Client: Which surface of the target does this nanobody cover?

Consultant: A mostly helical patch on bacterial tRNA-(Ms[2]io[6]A)-hydroxylase, formed by two stretches distant in sequence and their adjoining loops. All structures and changes in binding here are predictions, not measurements.

Client: Here are the sequences, numbered sequentially rather than by an antibody scheme.

Target: MTSTLLAGLPLICETSSDWAPLALANLDEVLRDHAWCEYKAASAGLGLMARFPEHEFLHRPMVALVQEEMLHFRQVTDLLKNRKVALGPPPVDPYVKKLRGLLCAKGSGIGGLGDLLIVNAFIEARSCERFRVLSRALEVGSEEDVELSGFYQRLADAEARHWESFRDLAMEVCDEKSVLTRIEEAAGIEAELLQSLPVEPRMH

Starting nanobody: QLQLVESGGGLVQAGGSMRLSCAASRNIEFFLVGWHRQAPGKQRELVAKIYNDIITYADSVKGRFTISRDNTKNTVYLQMNSLKVEDTAVYYCAALGGPPNEIYWGQGTQVTVSS

How do they meet?

Consultant: The binder's Leu32 and Tyr51 lie against target Pro21 and Ala25, while its His36, Ile103 and Trp105 gather around target Val140. Binder Leu96, in CDR3, spans both stretches. Each trial is compared with the baseline, the best design so far.

Client: Suppose I claim F31L makes a better binder. Do you agree?

Consultant: I disagree; it's predicted to bind worse. Binder Phe31, in CDR1, only grazes target Pro21, yet the leucine variant has no reliable pose. So faint a contact doesn't explain the loss.

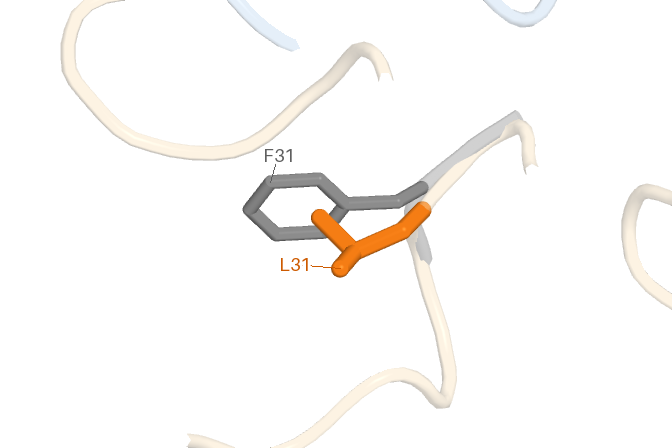
F31L, old side chain gray and new orange, with no target residue (otherwise blue) near enough to draw. In every panel, a dashed line is a polar contact in that particular model; some don't hold up in repeat predictions, and the text doesn't count them.

Client: Is the effect of G97L/I103Y on affinity positive, negative or null?

Consultant: Negative, by prediction. In CDR3, Gly97 skims target Ser17 and Pro21, and Ile103 rests on target Ala137 and Val140. The variant can't be placed confidently. Either larger side chain might crowd the interface.

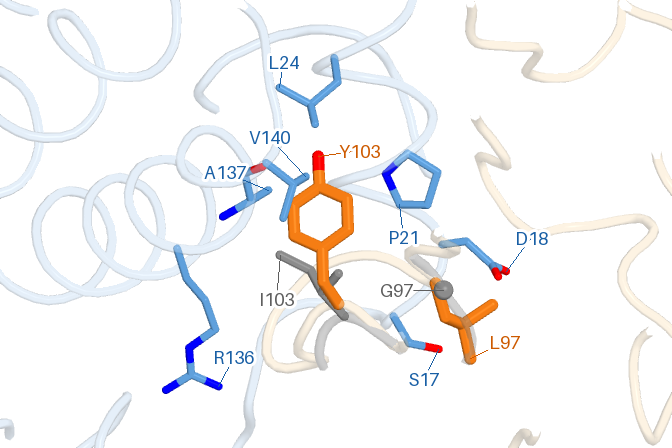
G97L/I103Y overlaid on the baseline pose, with target Ser17, Pro21, Ala137 and Val140.

Client: Would I regret ordering F30S?

Consultant: No, predicted binding improves, and it becomes the baseline. Binder Phe30, in CDR1, brushes target Pro21; serine brushes both Pro21 and Asp18. Binder Lys49 loses its hydrogen bond to the target's Leu24 backbone. A small polar residue may suit this edge, though the contacts don't clearly explain the gain.

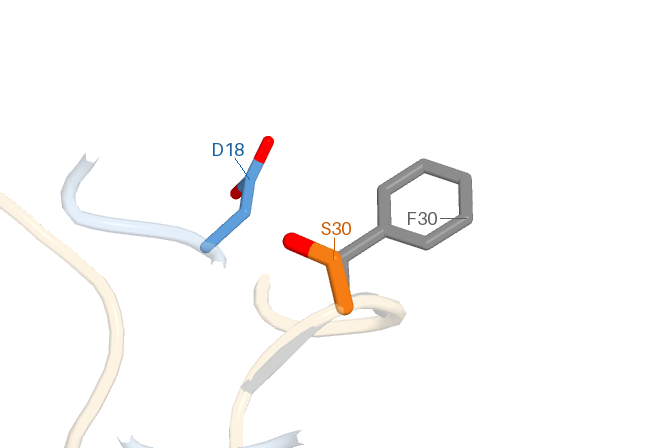
F30S beside target Asp18.

Client: Could P100M give the binder a tighter hold?

Consultant: No, a far looser hold is expected. Binder Pro100, in CDR3, lightly touches target Leu5, Glu14 and Arg136. Methionine leaves no dependable pose, perhaps because its long side chain lacks room.

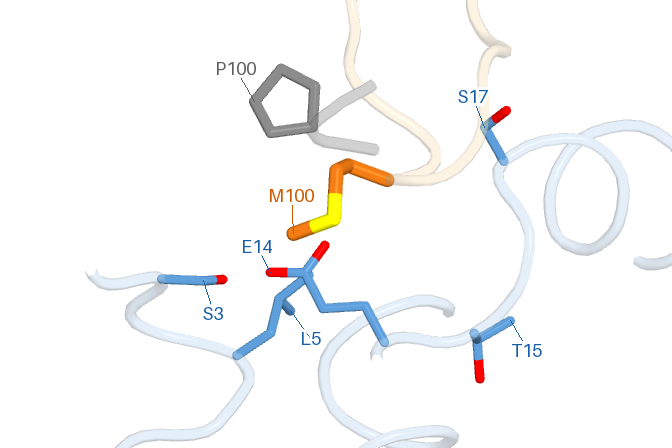
P100M overlaid on the baseline pose, near target Leu5 and Glu14.

Client: Evaluate N101K against the baseline.

Consultant: It probably underperforms by a wide margin. Binder Asn101, in CDR3, hydrogen-bonds to the target's Thr15 backbone and leans on Ser17. With lysine, no convincing pose emerges. A long, charged side chain presumably can't replace a short amide so near the backbone.

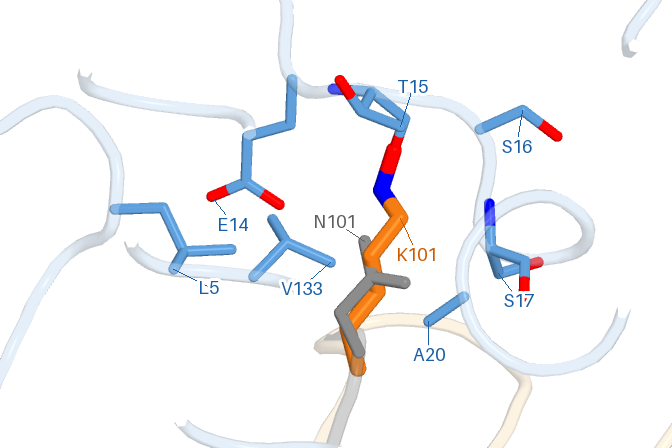
N101K among target Thr15, Ser16, Ser17, Ala20 and Val133.

Client: How would you describe the impact of I54S/E102D on binding?

Consultant: Positive, in the predictions, and both mutations join the baseline. In CDR2, Ile54 grazes target Ala25 and Asn26, whereas serine makes no lasting contact. In CDR3, Asp102 keeps glutamate's salt bridge to target Arg136 with a shorter side chain, and neighbouring Ile103 gains packing against target Glu139. Neither mutation can be credited alone.

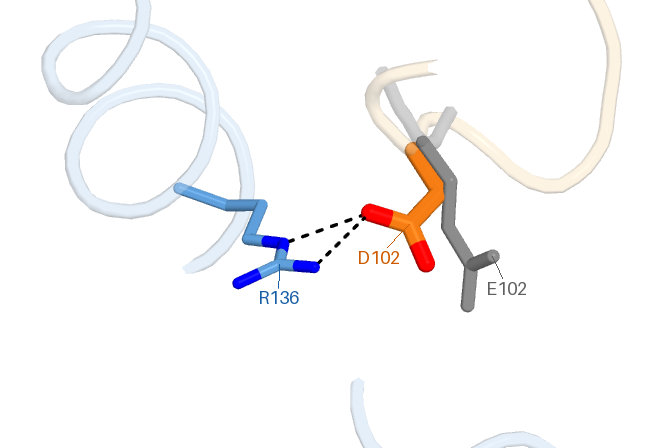
E102D beside target Arg136.

Client: Say I claim P100R beats the baseline. Agree or disagree?

Consultant: Disagree; its modelled binding is far worse. Binder Pro100 just reaches target Leu5 and Glu14. Arginine could in principle pair with that glutamate, but the variant has no trustworthy pose, so its bulk may outweigh any attraction.

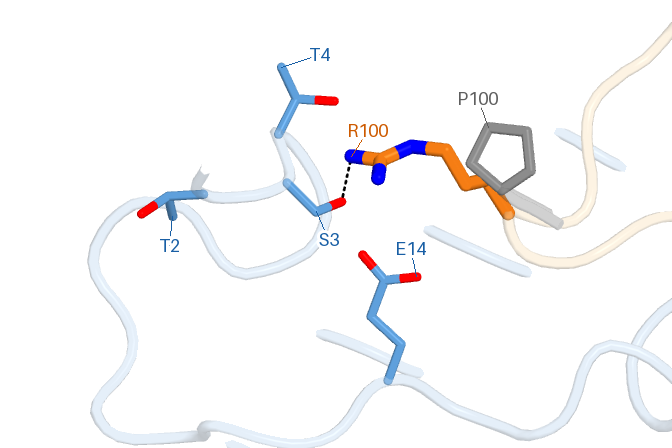
P100R near target Thr2, Ser3, Thr4 and Glu14.

Client: Is P100R/D102W positive, negative or null for affinity?

Consultant: Strongly negative, as computed, with no reliable pose. Tryptophan removes the binder charge that pairs with target Arg136. But P100R alone already fares very poorly, so tryptophan's share is unknown.

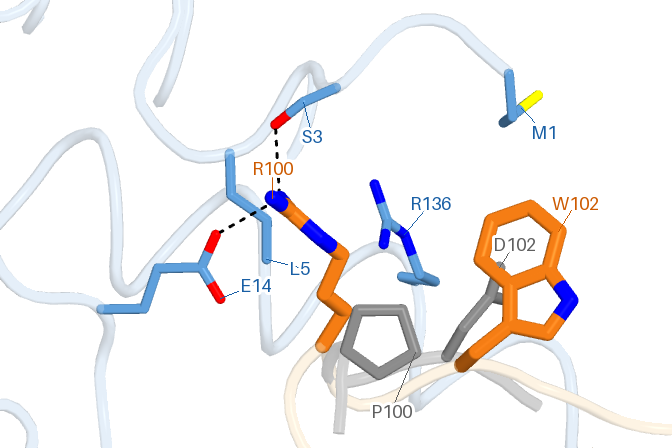
P100R/D102W with target Leu5, Glu14 and Arg136.

Client: Is P100N an order I'd regret?

Consultant: Probably; predicted binding gets much worse. The binder proline's light contacts with target Leu5 and Glu14 give way to an uncertain pose. Even a modest, neutral side chain seems poorly tolerated here.

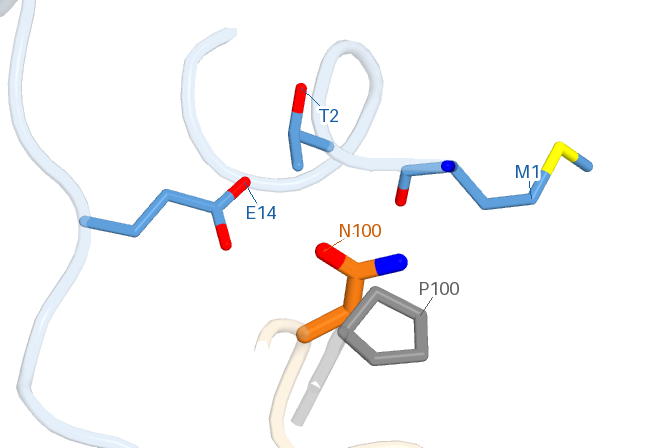
P100N near target Met1, Thr2 and Glu14.

Client: Could P99S/D102E tighten the hold?

Consultant: No, the modelled hold is looser. CDR3 position 99 skims target Ser17 as either proline or serine. Binder Glu102 only brushes target Arg136, losing the salt bridge, although the binder's Asn101 backbone gains a hydrogen bond to that arginine. The lost bridge is a plausible cause, but the mutations aren't separated.

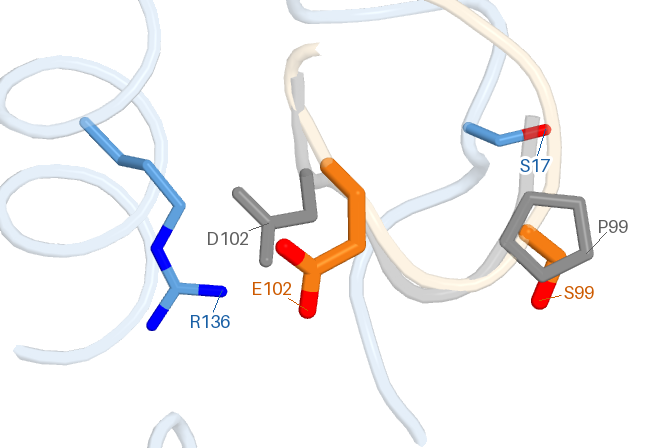
P99S/D102E with target Ser17 and Arg136.

Client: How does P100G compare with the baseline?

Consultant: It probably outperforms it by a lot, and is carried forward. Glycine keeps the light contacts with target Leu5 and Glu14 and adds one with Arg136. Binder Leu96 gains packing on target Leu24 and Val140, and binder Asn101 shifts its hydrogen bond from the target's Thr15 backbone to that of Ser16. Binder Gly97 loses a backbone hydrogen bond to target Ser17, and binder Ile103 leaves target Glu139. Glycine's small size and backbone freedom may let CDR3 settle in a way that methionine, arginine and asparagine don't.

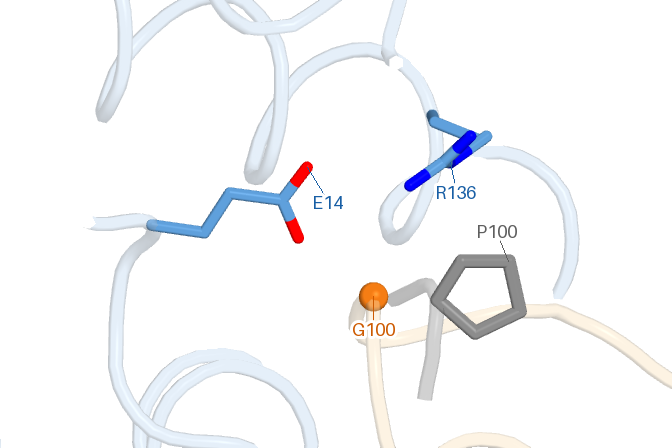
P100G with target Glu14 and Arg136.

Client: What impact does L96W have on binding?

Consultant: Very negative, by prediction. Binder Leu96 nestles among target Ala20, Pro21, Leu24, Ala137 and Val140. Tryptophan yields no credible pose, suggesting that this hydrophobic hollow is too small for its rings.

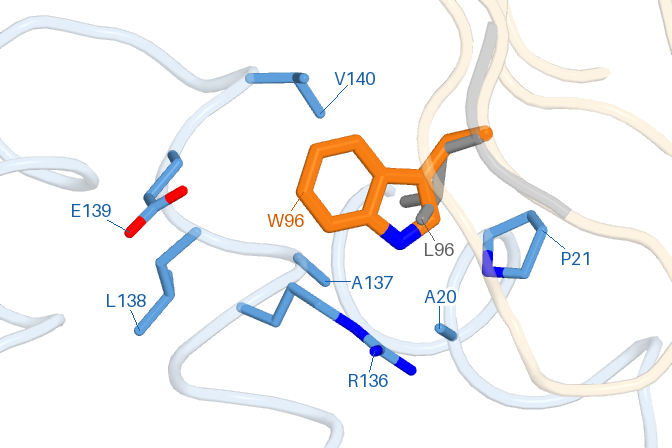
L96W overlaid on the baseline pose, with target Ala20, Pro21, Ala137 and Val140.

Client: My claim is that P99L binds better. Agreed?

Consultant: No, it's expected to bind worse. Proline and leucine both just graze target Ser17, so the contacts offer no explanation. Proline may help shape the binder's loop.

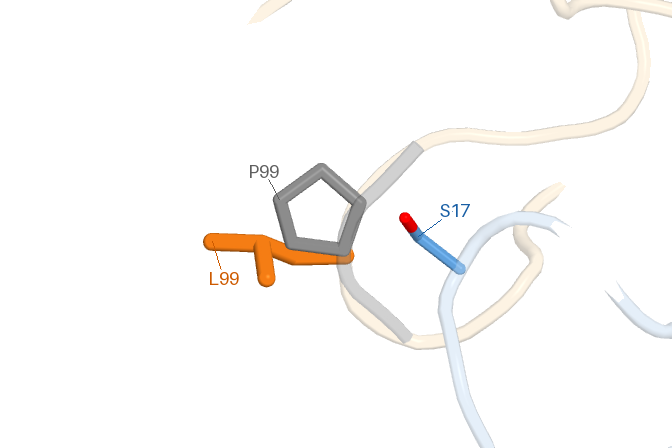
P99L beside target Ser17.

Client: Is the effect of I103L positive, negative or null?

Consultant: Sharply negative for computed affinity. Binder Ile103 packs against target Arg136 and Val140; leucine keeps only Val140. Binder Leu46 and Leu96 lose their packing on target Ser142 and Val140 respectively, though binder Asn101 regains its bond to the target's Thr15 backbone. Isoleucine's branching near the backbone may fit this surface better.

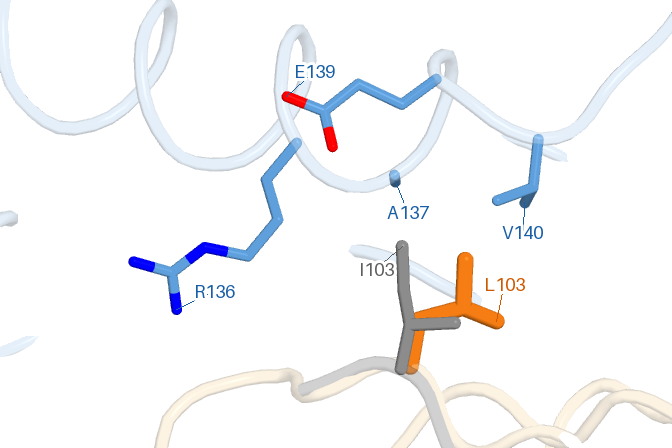
I103L with target Arg136, Ala137, Glu139 and Val140.

Client: Binding-wise, would I regret G98K/N101S?

Consultant: Probably; predicted binding falls steeply, with no dependable pose. In CDR3, Gly98 brushes target Ser17, while Asn101 hydrogen-bonds to the target backbone at Ser16 and Ala20 and lies against Ser17, Ala20 and Val133. Serine may be too short for that network, or lysine may disturb the loop.

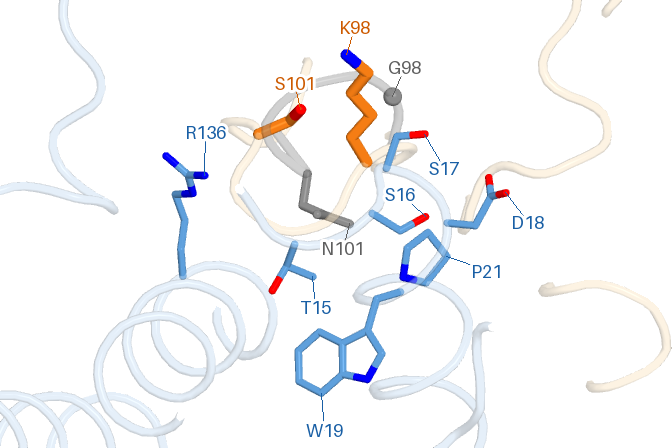
G98K/N101S overlaid on the baseline pose, near target Thr15, Ser16, Ser17 and Asp18.

Client: Might S54D give a tighter hold?

Consultant: No, the expected hold is similar, so the baseline keeps serine. Either residue barely reaches target Ala25, which suggests a tolerant rim position. Binder Leu96 loses its packing on target Val140 without evident cost.

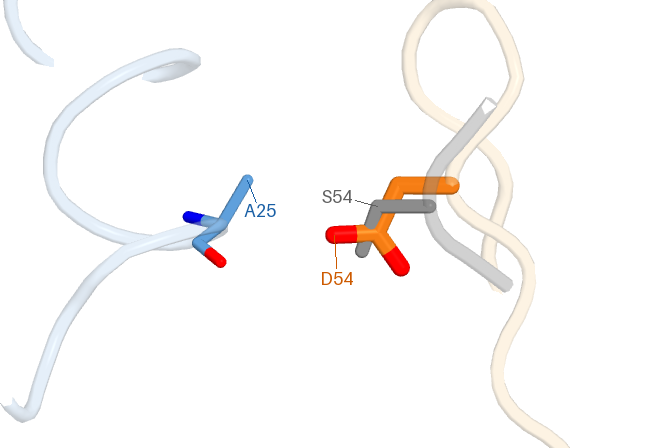
S54D beside target Ala25.

Client: Assess A94G/G98R against the baseline.

Consultant: It probably underperforms badly. In CDR3, Ala94 grazes target Val140 and Gly98 grazes target Ser17; the variant can't be placed reliably. Losing a methyl group could loosen the loop's base, or arginine could strain a turn that favors glycine.

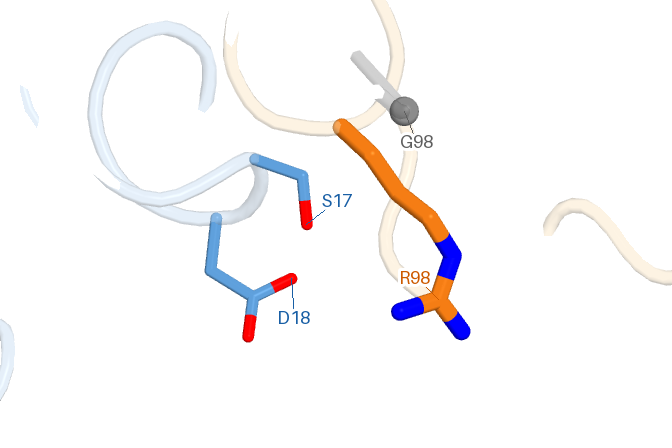
G98R overlaid on the baseline pose, with target Ser17 and Asp18.

Client: How would you describe the impact of Y51L?

Consultant: Strongly negative for modelled binding. Binder Tyr51, in CDR2, covers target Pro21, Leu22 and Ala25. Leucine misses Leu22, and binder Leu96 slips off target Val140. The broad aromatic ring likely covers this helix better.

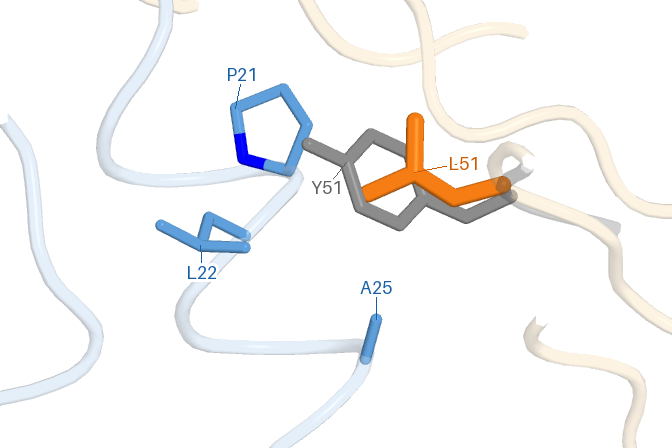
Y51L against target Pro21, Leu22 and Ala25.

Client: Which design ranks best overall?

Consultant: The one carrying F30S/I54S/P100G/E102D. It is predicted to bind far better than the start, with a confidently modelled interface.

Its sequence: QLQLVESGGGLVQAGGSMRLSCAASRNIESFLVGWHRQAPGKQRELVAKIYNDSITYADSVKGRFTISRDNTKNTVYLQMNSLKVEDTAVYYCAALGGPGNDIYWGQGTQVTVSS

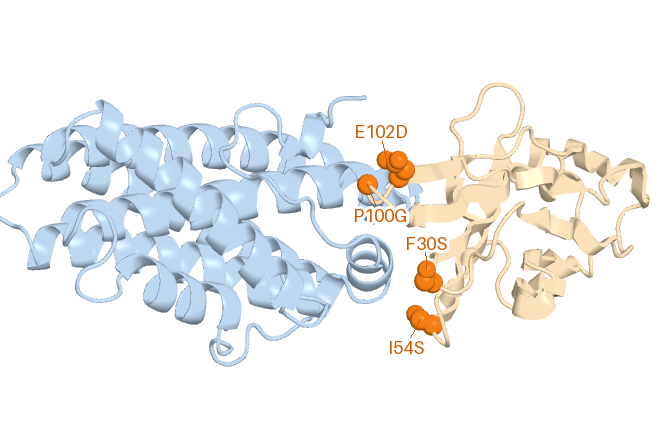
The final complex, target pale blue and binder pale orange, with the changes F30S/I54S/P100G/E102D as orange spheres.

Client: So what does this target want from a binder?

Consultant: The predictions favor closely fitted hydrophobic packing: binder Leu96 between the helices, Leu32 and aromatic Tyr51 over target Pro21 and Ala25, and binder His36, Ile103 and Trp105 around target Val140. Around that core they favor polar anchors, with the binder's Asn101 amide and His36 bonding to target backbone, its Asp102 pairing with target Arg136, and its Lys49 with target Asp145. Of these, Leu32, His36, Lys49 and Trp105 are supported by contacts alone.

They also favor glycine at binder position 100, proline at 99 and serine at 30, while 54 accepts serine or aspartate. They argue against side chains at 100, tryptophan at 96, lysine at 101 and leucine at 31, 51 or 103. Bulky replacements for the binder's Gly97 and Gly98 look risky too, though that evidence comes only from paired mutations.